# Helices Against a Patch of Loops, Strands and Arginines: A Binder for a SnoaL-like Enzyme

The target is a predicted SnoaL-like aldol condensation-catalyzing enzyme from Actinomadura madurae; the sequence shown may be one domain of it.

Target: MSAEIKNFVQRALAELIQTGDVDAFGKYLSDDFVHRRPDSTRNRVEWLAALRYALGPLAGMRVEILHVLADGDRVVMHSRRGLPGGPEIVVVDVLRVQDGLVAEVWEIIEPVAQAAAHLEWWETAGR

Starting binder: MTLAEKYQKEIAEAYQKLPGDPEASDIFVDFFKGLMDAKDEKDLEKAHKKQKKALKELAKRKQ

Backbone model:
């Protein structure tokens, strides 16, 4: 069960990246699907429309899966990605799987080069 | 080549003058987030113009 939802999520993402077929990817999403970042929320229609703009620019993105963990109906995928012509980023995706479909994704994106500066308020400056 | 692809290539060219720079990396990621928030080509143009200008100004400060 946990292994099945981990494999399902990885297959759905790999297929999208390999084919660039946004309509086919949409079949992995529930009707009430929601994608969340700290600064935005998009429903299924909005998310699929956005992917149509983004997949061309993302063609050839390098992806290294660091961890895939599952607990109940949730999958956590921790990855490092190389944006084409751009920086390395770390991405954490928390996905909820319901009735064999992805119902919800929370996504955190952290540029590797900026990670220390983003934590400056935690740390003593200038030490 | 789509408009989004053209704009990303231009952003990438500007970024490559400051590869690995923390601020430049944030600007690049903000452009990508702009692609994911765009509803139409006007939104794409706005994201491109904003982030390309930001990268040009950053390059000047770092010279």
């Amino acid at each position: 069960m946990s292994a099945e939802i981990k494999n399902f999520v990885q297959r759905a993402l790999a297929e999208l990246i390999q084919t660039g077929d946004v309509d086919a990817f949409g079949k992995y999403l529930s009707d009430d699907f929601v994608h969340r970042r700290p600064d935005s929320t998009r429903n299924r229609v909005e998310w699929l429309a956005a992917l149509r703009y983004a997949l061309g620019p993302l063609a050839g993105m390098r992806v290294e899966i660091l961890h895939v963990l599952a607990d109940g109906d949730r999958v956590v995928m921790h990855s490092r990605r190389g944006l084409p012509g751009g920086p390395e980023i770390v991405v954490v995706d928390v996905l909820r799987v319901q009735d064999g479909l992805v119902a919800e994704v929370w996504e955190i994106i952290e540029p590797v080069a900026q990670a220390a500066a983003h934590l400056e308020w935690w740390e003593t400056a200038g030490r | 080549m789509t408009l989004a692809e053209k704009y990303q290539k231009e952003i990438a060219e500007a970024y490559q003058k400051l590869p690995g720079d923390p601020e430049a990396s944030d600007i690049f990621v903000d452009f990508f987030k702009g692609l994911m928030d765009a509803k139409d080509e006007k939104d794409l143009e706005k994201a491109h113009k904003k982030q390309k200008k930001a990268l040009k100004e950053l390059a000047k400060r770092k010279q």

Every structure and outcome here was computed, not measured, so real experiments could disagree with the binding effects described.

## Helix 1 beside G56 and P57, and the loop that follows

The first mutant carried two edits, E5→Q in helix 1 and G20→L in the loop after it. According to the prediction, it bound the target far worse than the parent sequence, which therefore stayed unchanged. On the binder, E5 had rested against target residues G56 and P57, and Q5 kept both contacts while giving up the negative charge. G20 had only grazed the target's A113, and L20 found no lasting partner. Nearby, the binder's P22 lost its contact with A113. The contacts do not account for so large a drop, and the two edits cannot be separated.

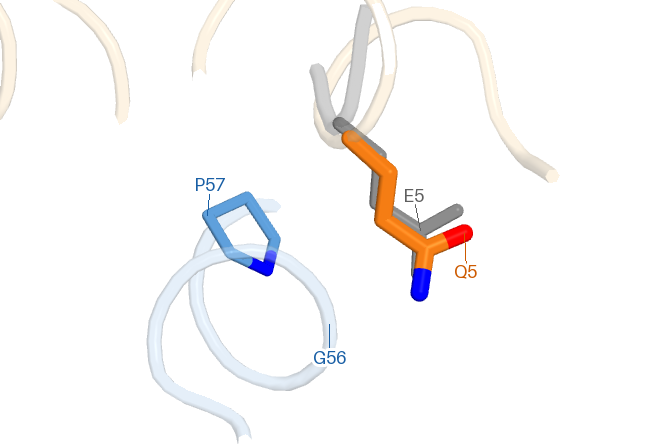
Close-up of E5→Q, with target residues G56 and P57. Dashes in these pictures mark polar contacts in a single prediction; the text counts only contacts that most of the models share.

## Helix 2, from P22 to M36

The next mutant had a single edit, P22→L, near the start of the binder's helix 2. Its predicted binding to the target was a loss relative to the parent sequence, which was kept. P22 had touched the target's A113. L22 touched both A113 and Q114, and its backbone formed a hydrogen bond to Q114. On paper the interface had grown, so the contacts do not explain the decline. A longer list of contacts does not guarantee a better prediction.

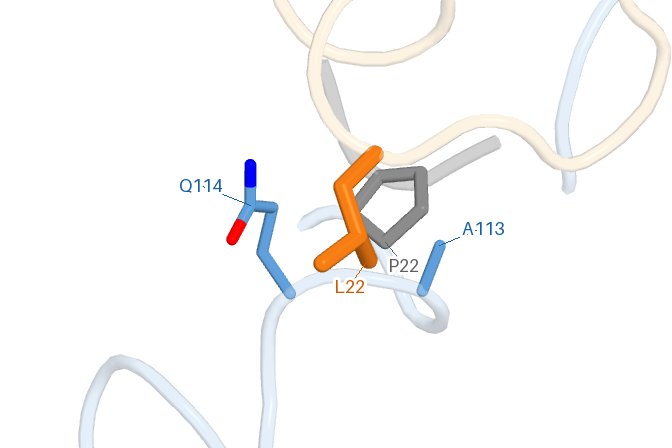
Close-up of P22→L, with target residues A113 and Q114.

S25→Q and M36→K, both in helix 2, were made together. In summary, this mutant was a large predicted setback, and the parent sequence stood. S25 had sat against the target's P87. M36 had nestled among W47, A50 and A54, while its backbone hydrogen-bonded to R42. Neither new side chain could be placed with confidence. A likely contributor is the positive charge that K36 would bring to a largely nonpolar setting, though the part played by Q25 remains unknown.

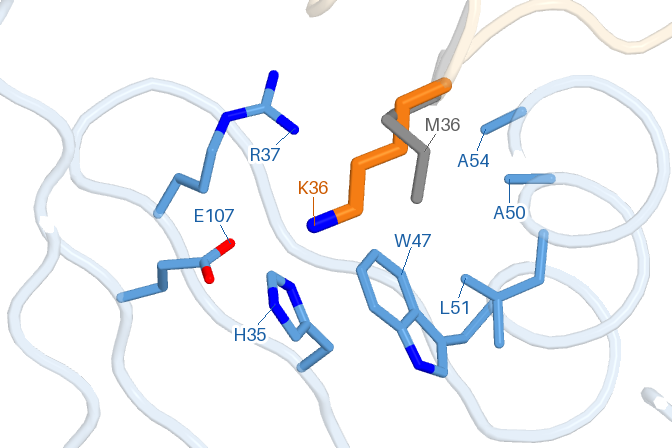
Close-up of M36→K, laid onto the earlier design's pose, with target residues H35, R37, W47, A50, L51, A54 and E107.

## A4 in helix 1 and F32 in helix 2

A4→M enlarged a small side chain near the start of the binder's helix 1. The complex it formed with the target was likely much looser than with the parent sequence, so the edit was dropped. A4 had made a compact contact with the target's P57, whereas the position of M4 could not be modelled reliably. Perhaps the longer side chain was simply too big for the space that alanine had filled.

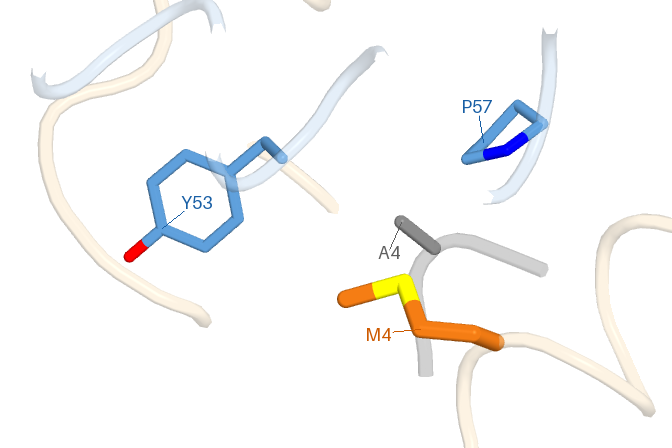
Close-up of A4→M, laid onto the earlier design's pose, with target residues Y53 and P57.

F32→Y changed an aromatic residue in the middle of the binder's helix 2. According to the prediction, this mutant bound the target better than the parent sequence, and Y32 was carried forward into a new parent. F32 had lain against the target's L58 and I109. Y32 held both and also reached L83. The edit kept the aromatic ring and added a hydroxyl group, and the wider nonpolar contact may have helped.

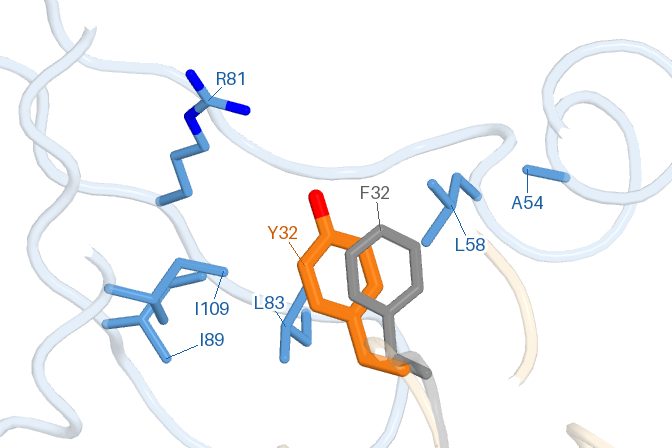
Close-up of F32→Y, with target residues A54, L58, R81, L83, I89 and I109.

## The R37 and R42 edge, and E46

L35→F and D37→S fell close together in the binder's helix 2. For this pair, the predicted result was a large loss relative to the parent sequence, which was retained. L35 had touched the target's Y53, A54 and P57, but F35 kept only P57. D37 had formed salt bridges with R37 and R42 and a hydrogen bond to S40. S37 retained just a hydrogen bond to R42, and the binder's K33 lost its contact with R37. Losing a negative charge opposite two arginines plausibly hurt, but the mutant cannot divide the blame between its edits.

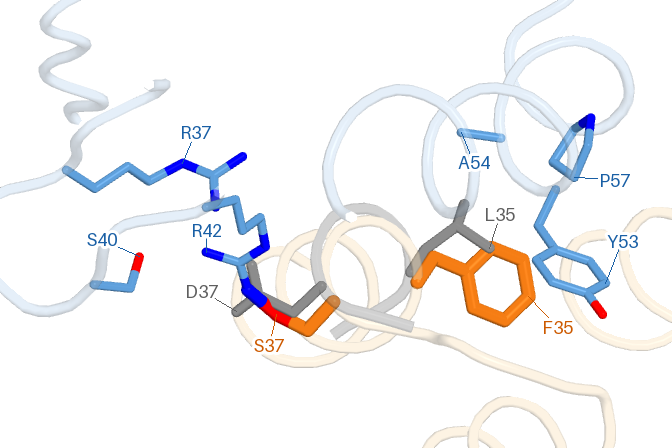
Close-up of L35→F and D37→S, with target residues R37, S40, R42, Y53, A54 and P57.

A12→S, in helix 1, was paired with K39→I, in the loop after helix 2. In summary, the prediction showed a neutral change, and the parent sequence was kept. A12 had touched the target's G85. S12 did so too, and its side chain added a hydrogen bond to the backbone of P84. K39 had formed a salt bridge with E46. I39 gave that up but stayed against E46 and gained contact with A49. The gains and the loss may have offset each other, though the individual effects are unknown.

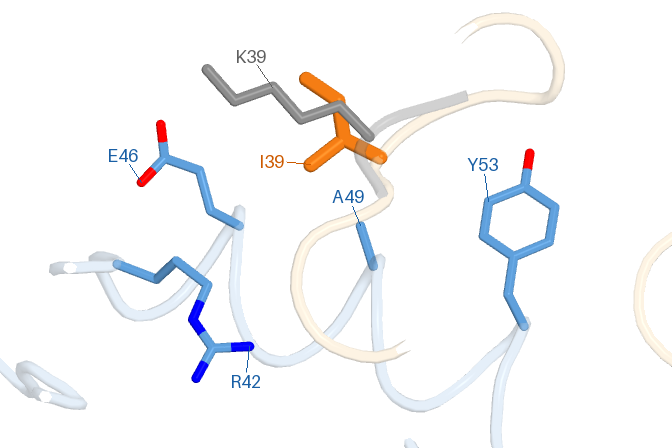
Close-up of K39→I, with target residues R42, E46, A49 and Y53.

## Positions 8 and 12 of helix 1, and L44 of helix 3

Q8→L in the binder's helix 1 was combined with L44→E in its helix 3. The resulting complex was likely far looser than with the parent sequence, and neither edit was adopted. Q8 had touched the target's P57 while its side chain hydrogen-bonded to the backbone of P84; L8 kept only the P57 contact. L44 had rested against Y53, and E44 stayed there with an added hydrogen bond. The lost hydrogen bond at position 8 and the new charge at position 44 are both reasonable suspects, but they were not tested apart.

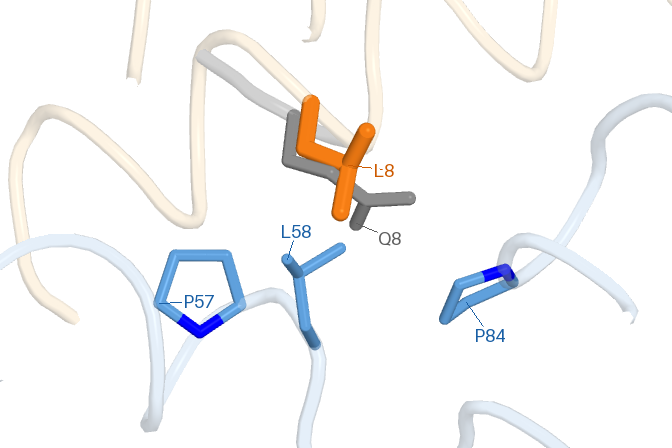
Close-up of Q8→L, with target residues P57, L58 and P84.

A12→Y put a large aromatic side chain where the binder's helix 1 met the target's G85. According to the prediction, this mutant bound the target far worse than the parent sequence, which remained in place. A12 had made a small, close contact with G85, but Y12 had no dependable modelled position. Bulk is the likeliest problem, since the much smaller serine had appeared in a mutant with neutral predicted binding.

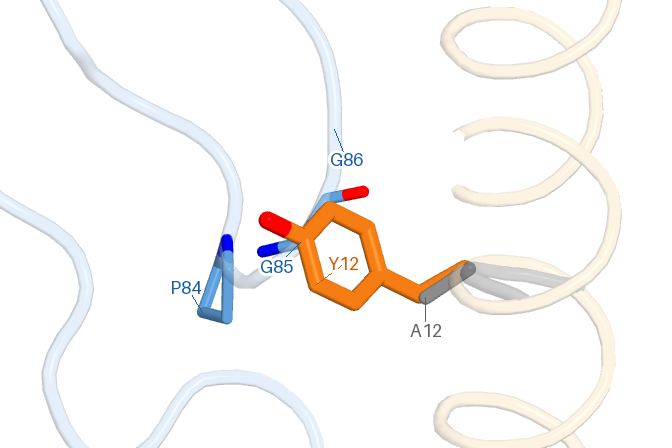
Close-up of A12→Y, laid onto the earlier design's pose, with target residues P84, G85 and G86.

L44→Y, in the binder's helix 3, was then made alone. Its predicted binding to the target was a large loss relative to the parent sequence, so L44 stayed. The leucine had lain against the target's Y53, while the tyrosine could not be placed with confidence. The larger, more polar side chain may have suited the spot poorly. An aromatic residue facing the target's own aromatic Y53 was evidently no guarantee of a favorable prediction.

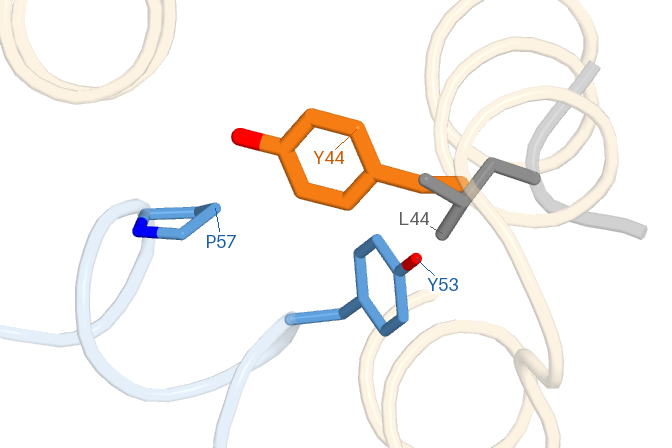
Close-up of L44→Y, with target residues Y53 and P57.

## V29 and M36 in helix 2, then Q8 and K33

V29→A and M36→N together trimmed one nonpolar side chain of the binder's helix 2 and made another polar. In summary, this was a large predicted setback, and the parent sequence was unchanged. V29 had touched the target's P111, and M36 had touched W47 and A54. Neither replacement settled into a trustworthy position. Loss of nonpolar surface is a plausible cause, and the earlier mutant with K36 had also put a polar side chain at position 36. Because each of those mutants carried a second edit, the evidence against polarity there is suggestive only.

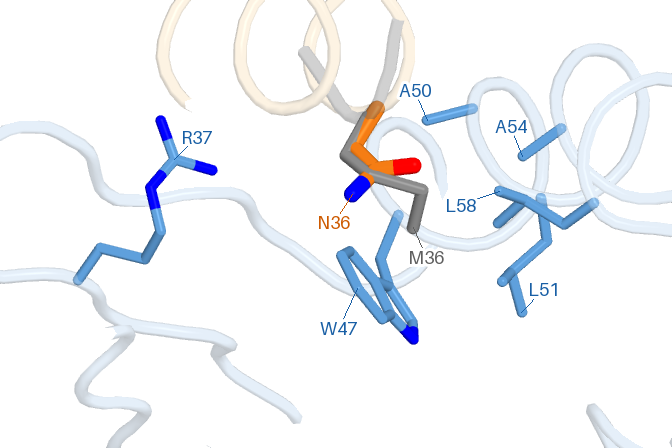
Close-up of M36→N, laid onto the earlier design's pose, with target residues R37, W47, A50, L51, A54 and L58.

Q8→W, in helix 1, was joined with K33→R, in helix 2. The complex with the target was likely far tighter than with the parent sequence, and both edits were carried forward. Q8 had touched the target's P57 and hydrogen-bonded to the backbone of P84. W8 kept that hydrogen bond and touched P57, L58, L83 and P84. R33 stayed against the target's R37, as K33 had, with like charges close together. The binder's D37 also came near the target's D39, another pairing of like charges. The broad nonpolar surface of tryptophan probably contributed, but the share owed to R33 was not isolated.

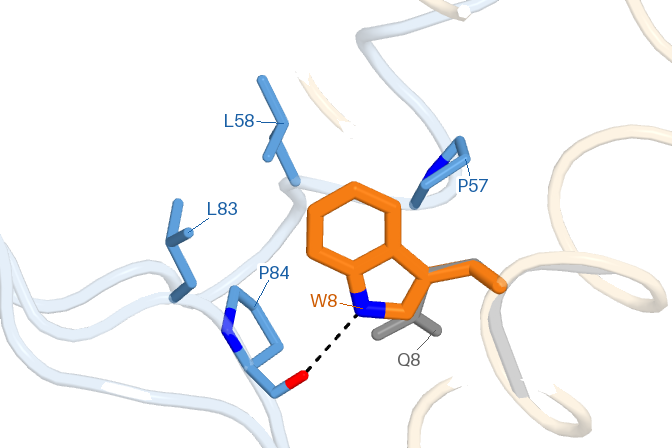
Close-up of Q8→W, with target residues P57, L58, L83 and P84.

## F28 and L35, two nonpolar anchors of helix 2

F28→I, in the binder's helix 2, came with D40→E, in the following loop. According to the prediction, this mutant bound the target far worse than the parent sequence, which was kept. F28 had spread over the target's L83, G85, G86 and P87, but I28 kept only P87. Residue 40 made only a glancing contact with Y53 before and after. Elsewhere on the binder, A38 gained Y53, while A4 and L35 lost it and P22 lost A113. Replacing a broad aromatic ring with a smaller side chain fits the shrunken contact at position 28, although D40→E cannot be excluded as a contributor.

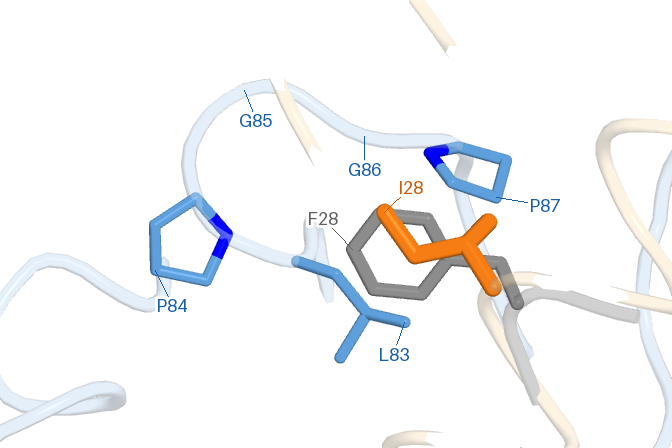
Close-up of F28→I, with target residues L83, P84, G85, G86 and P87.

L35→R was made alone. Its predicted binding to the target was a large loss relative to the parent sequence, so the leucine stayed. L35 had touched the target's Y53, A54 and P57. R35 kept P57 and made a side-chain hydrogen bond to the backbone of Y53, but no longer lay against Y53 or A54. Other contacts went too: A4 with Y53, F28 with G85, and D37's hydrogen bond to S40. One hydrogen bond probably did not repay placing a charged side chain at a nonpolar contact.

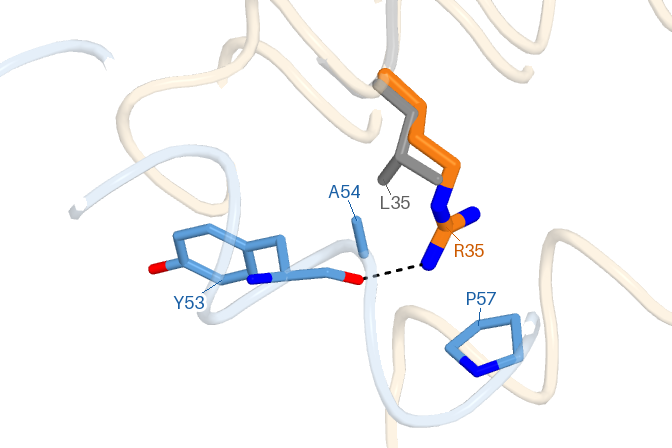
Close-up of L35→R, with target residues Y53, A54 and P57.

## D37 and the target's arginines

D37→N removed the binder's negative charge while preserving much of the side chain's size. In summary, it was a predicted setback, and the parent sequence stood. D37 had formed salt bridges with the target's R37 and R42 and a hydrogen bond to S40, despite lying near D39, which shares its charge. N37 made hydrogen bonds to R42 through both its side chain and its backbone, but the salt bridges and the S40 bond were gone. Lost charge attraction is the simplest reading.

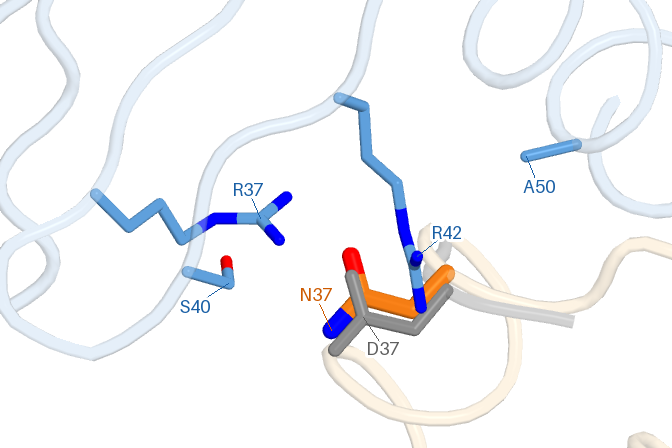
Close-up of D37→N, with target residues R37, S40, R42 and A50.

D37→L replaced the same acid with a nonpolar side chain. The complex was likely looser than with the parent sequence, and the edit was not kept. L37 touched the target's R42 and hydrogen-bonded to it through its backbone, but the salt bridges and the bond to S40 disappeared. The binder's R33 also lost R37, and K39 lost E46. Again, the missing negative charge offers a plausible explanation.

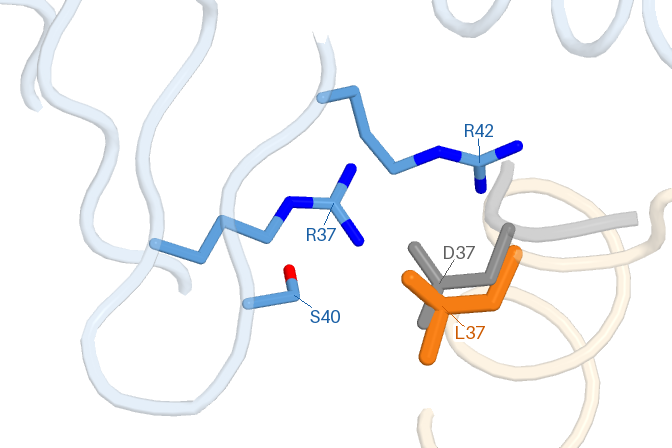
Close-up of D37→L, with target residues R37, S40 and R42.

## The best design

The best design combined Q8→W, F32→Y and K33→R, and its predicted binding was far better than that of the starting binder.

Best binder: MTLAEKYWKEIAEAYQKLPGDPEASDIFVDFYRGLMDAKDEKDLEKAHKKQKKALKELAKRKQ

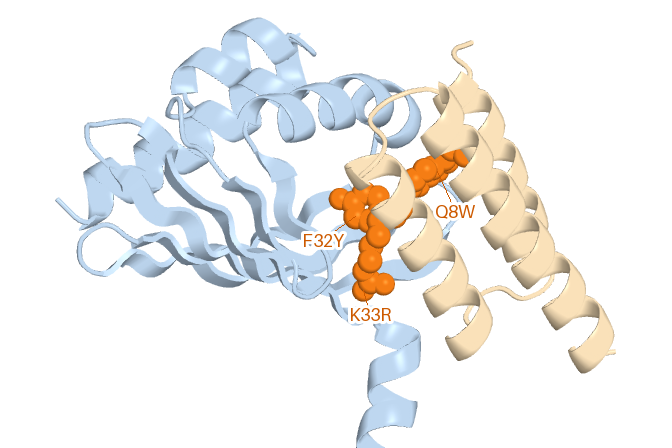
The whole final complex, with the target in pale blue, the binder in pale orange, and the side chains that differ from the start as orange spheres.

## What this target wants from a binder

The predictions favor broad, mostly nonpolar contact along helices 1 and 2, joined to a negative charge facing the target's arginines. At position 8, tryptophan is the favored choice, covering P57, L58, L83 and P84 while keeping a hydrogen bond to the P84 backbone, though its gain arrived together with K33→R. At position 32, tyrosine is favored over phenylalanine on cleaner evidence, because that edit was made alone. Phenylalanine at 28 appears valuable for its reach across L83 and the G85 to P87 stretch.

Leucine is favored at 35 and 44, the first against Y53, A54 and P57, the second against Y53. Methionine at 36 suits the nonpolar surroundings of W47 and A54, but the evidence against lysine and asparagine there comes from paired edits. Aspartate at 37 has firmer support: asparagine and leucine each did worse alone, as did serine alongside another edit.

Small side chains are favored where space seems limited. Alanine suits position 4, and position 12 may accept serine but not tyrosine. Proline is preferred to leucine at 22, for reasons the contacts do not reveal. The main things to avoid are bulk at 4 and 12, a positive charge at 35, and loss of the negative charge at 37.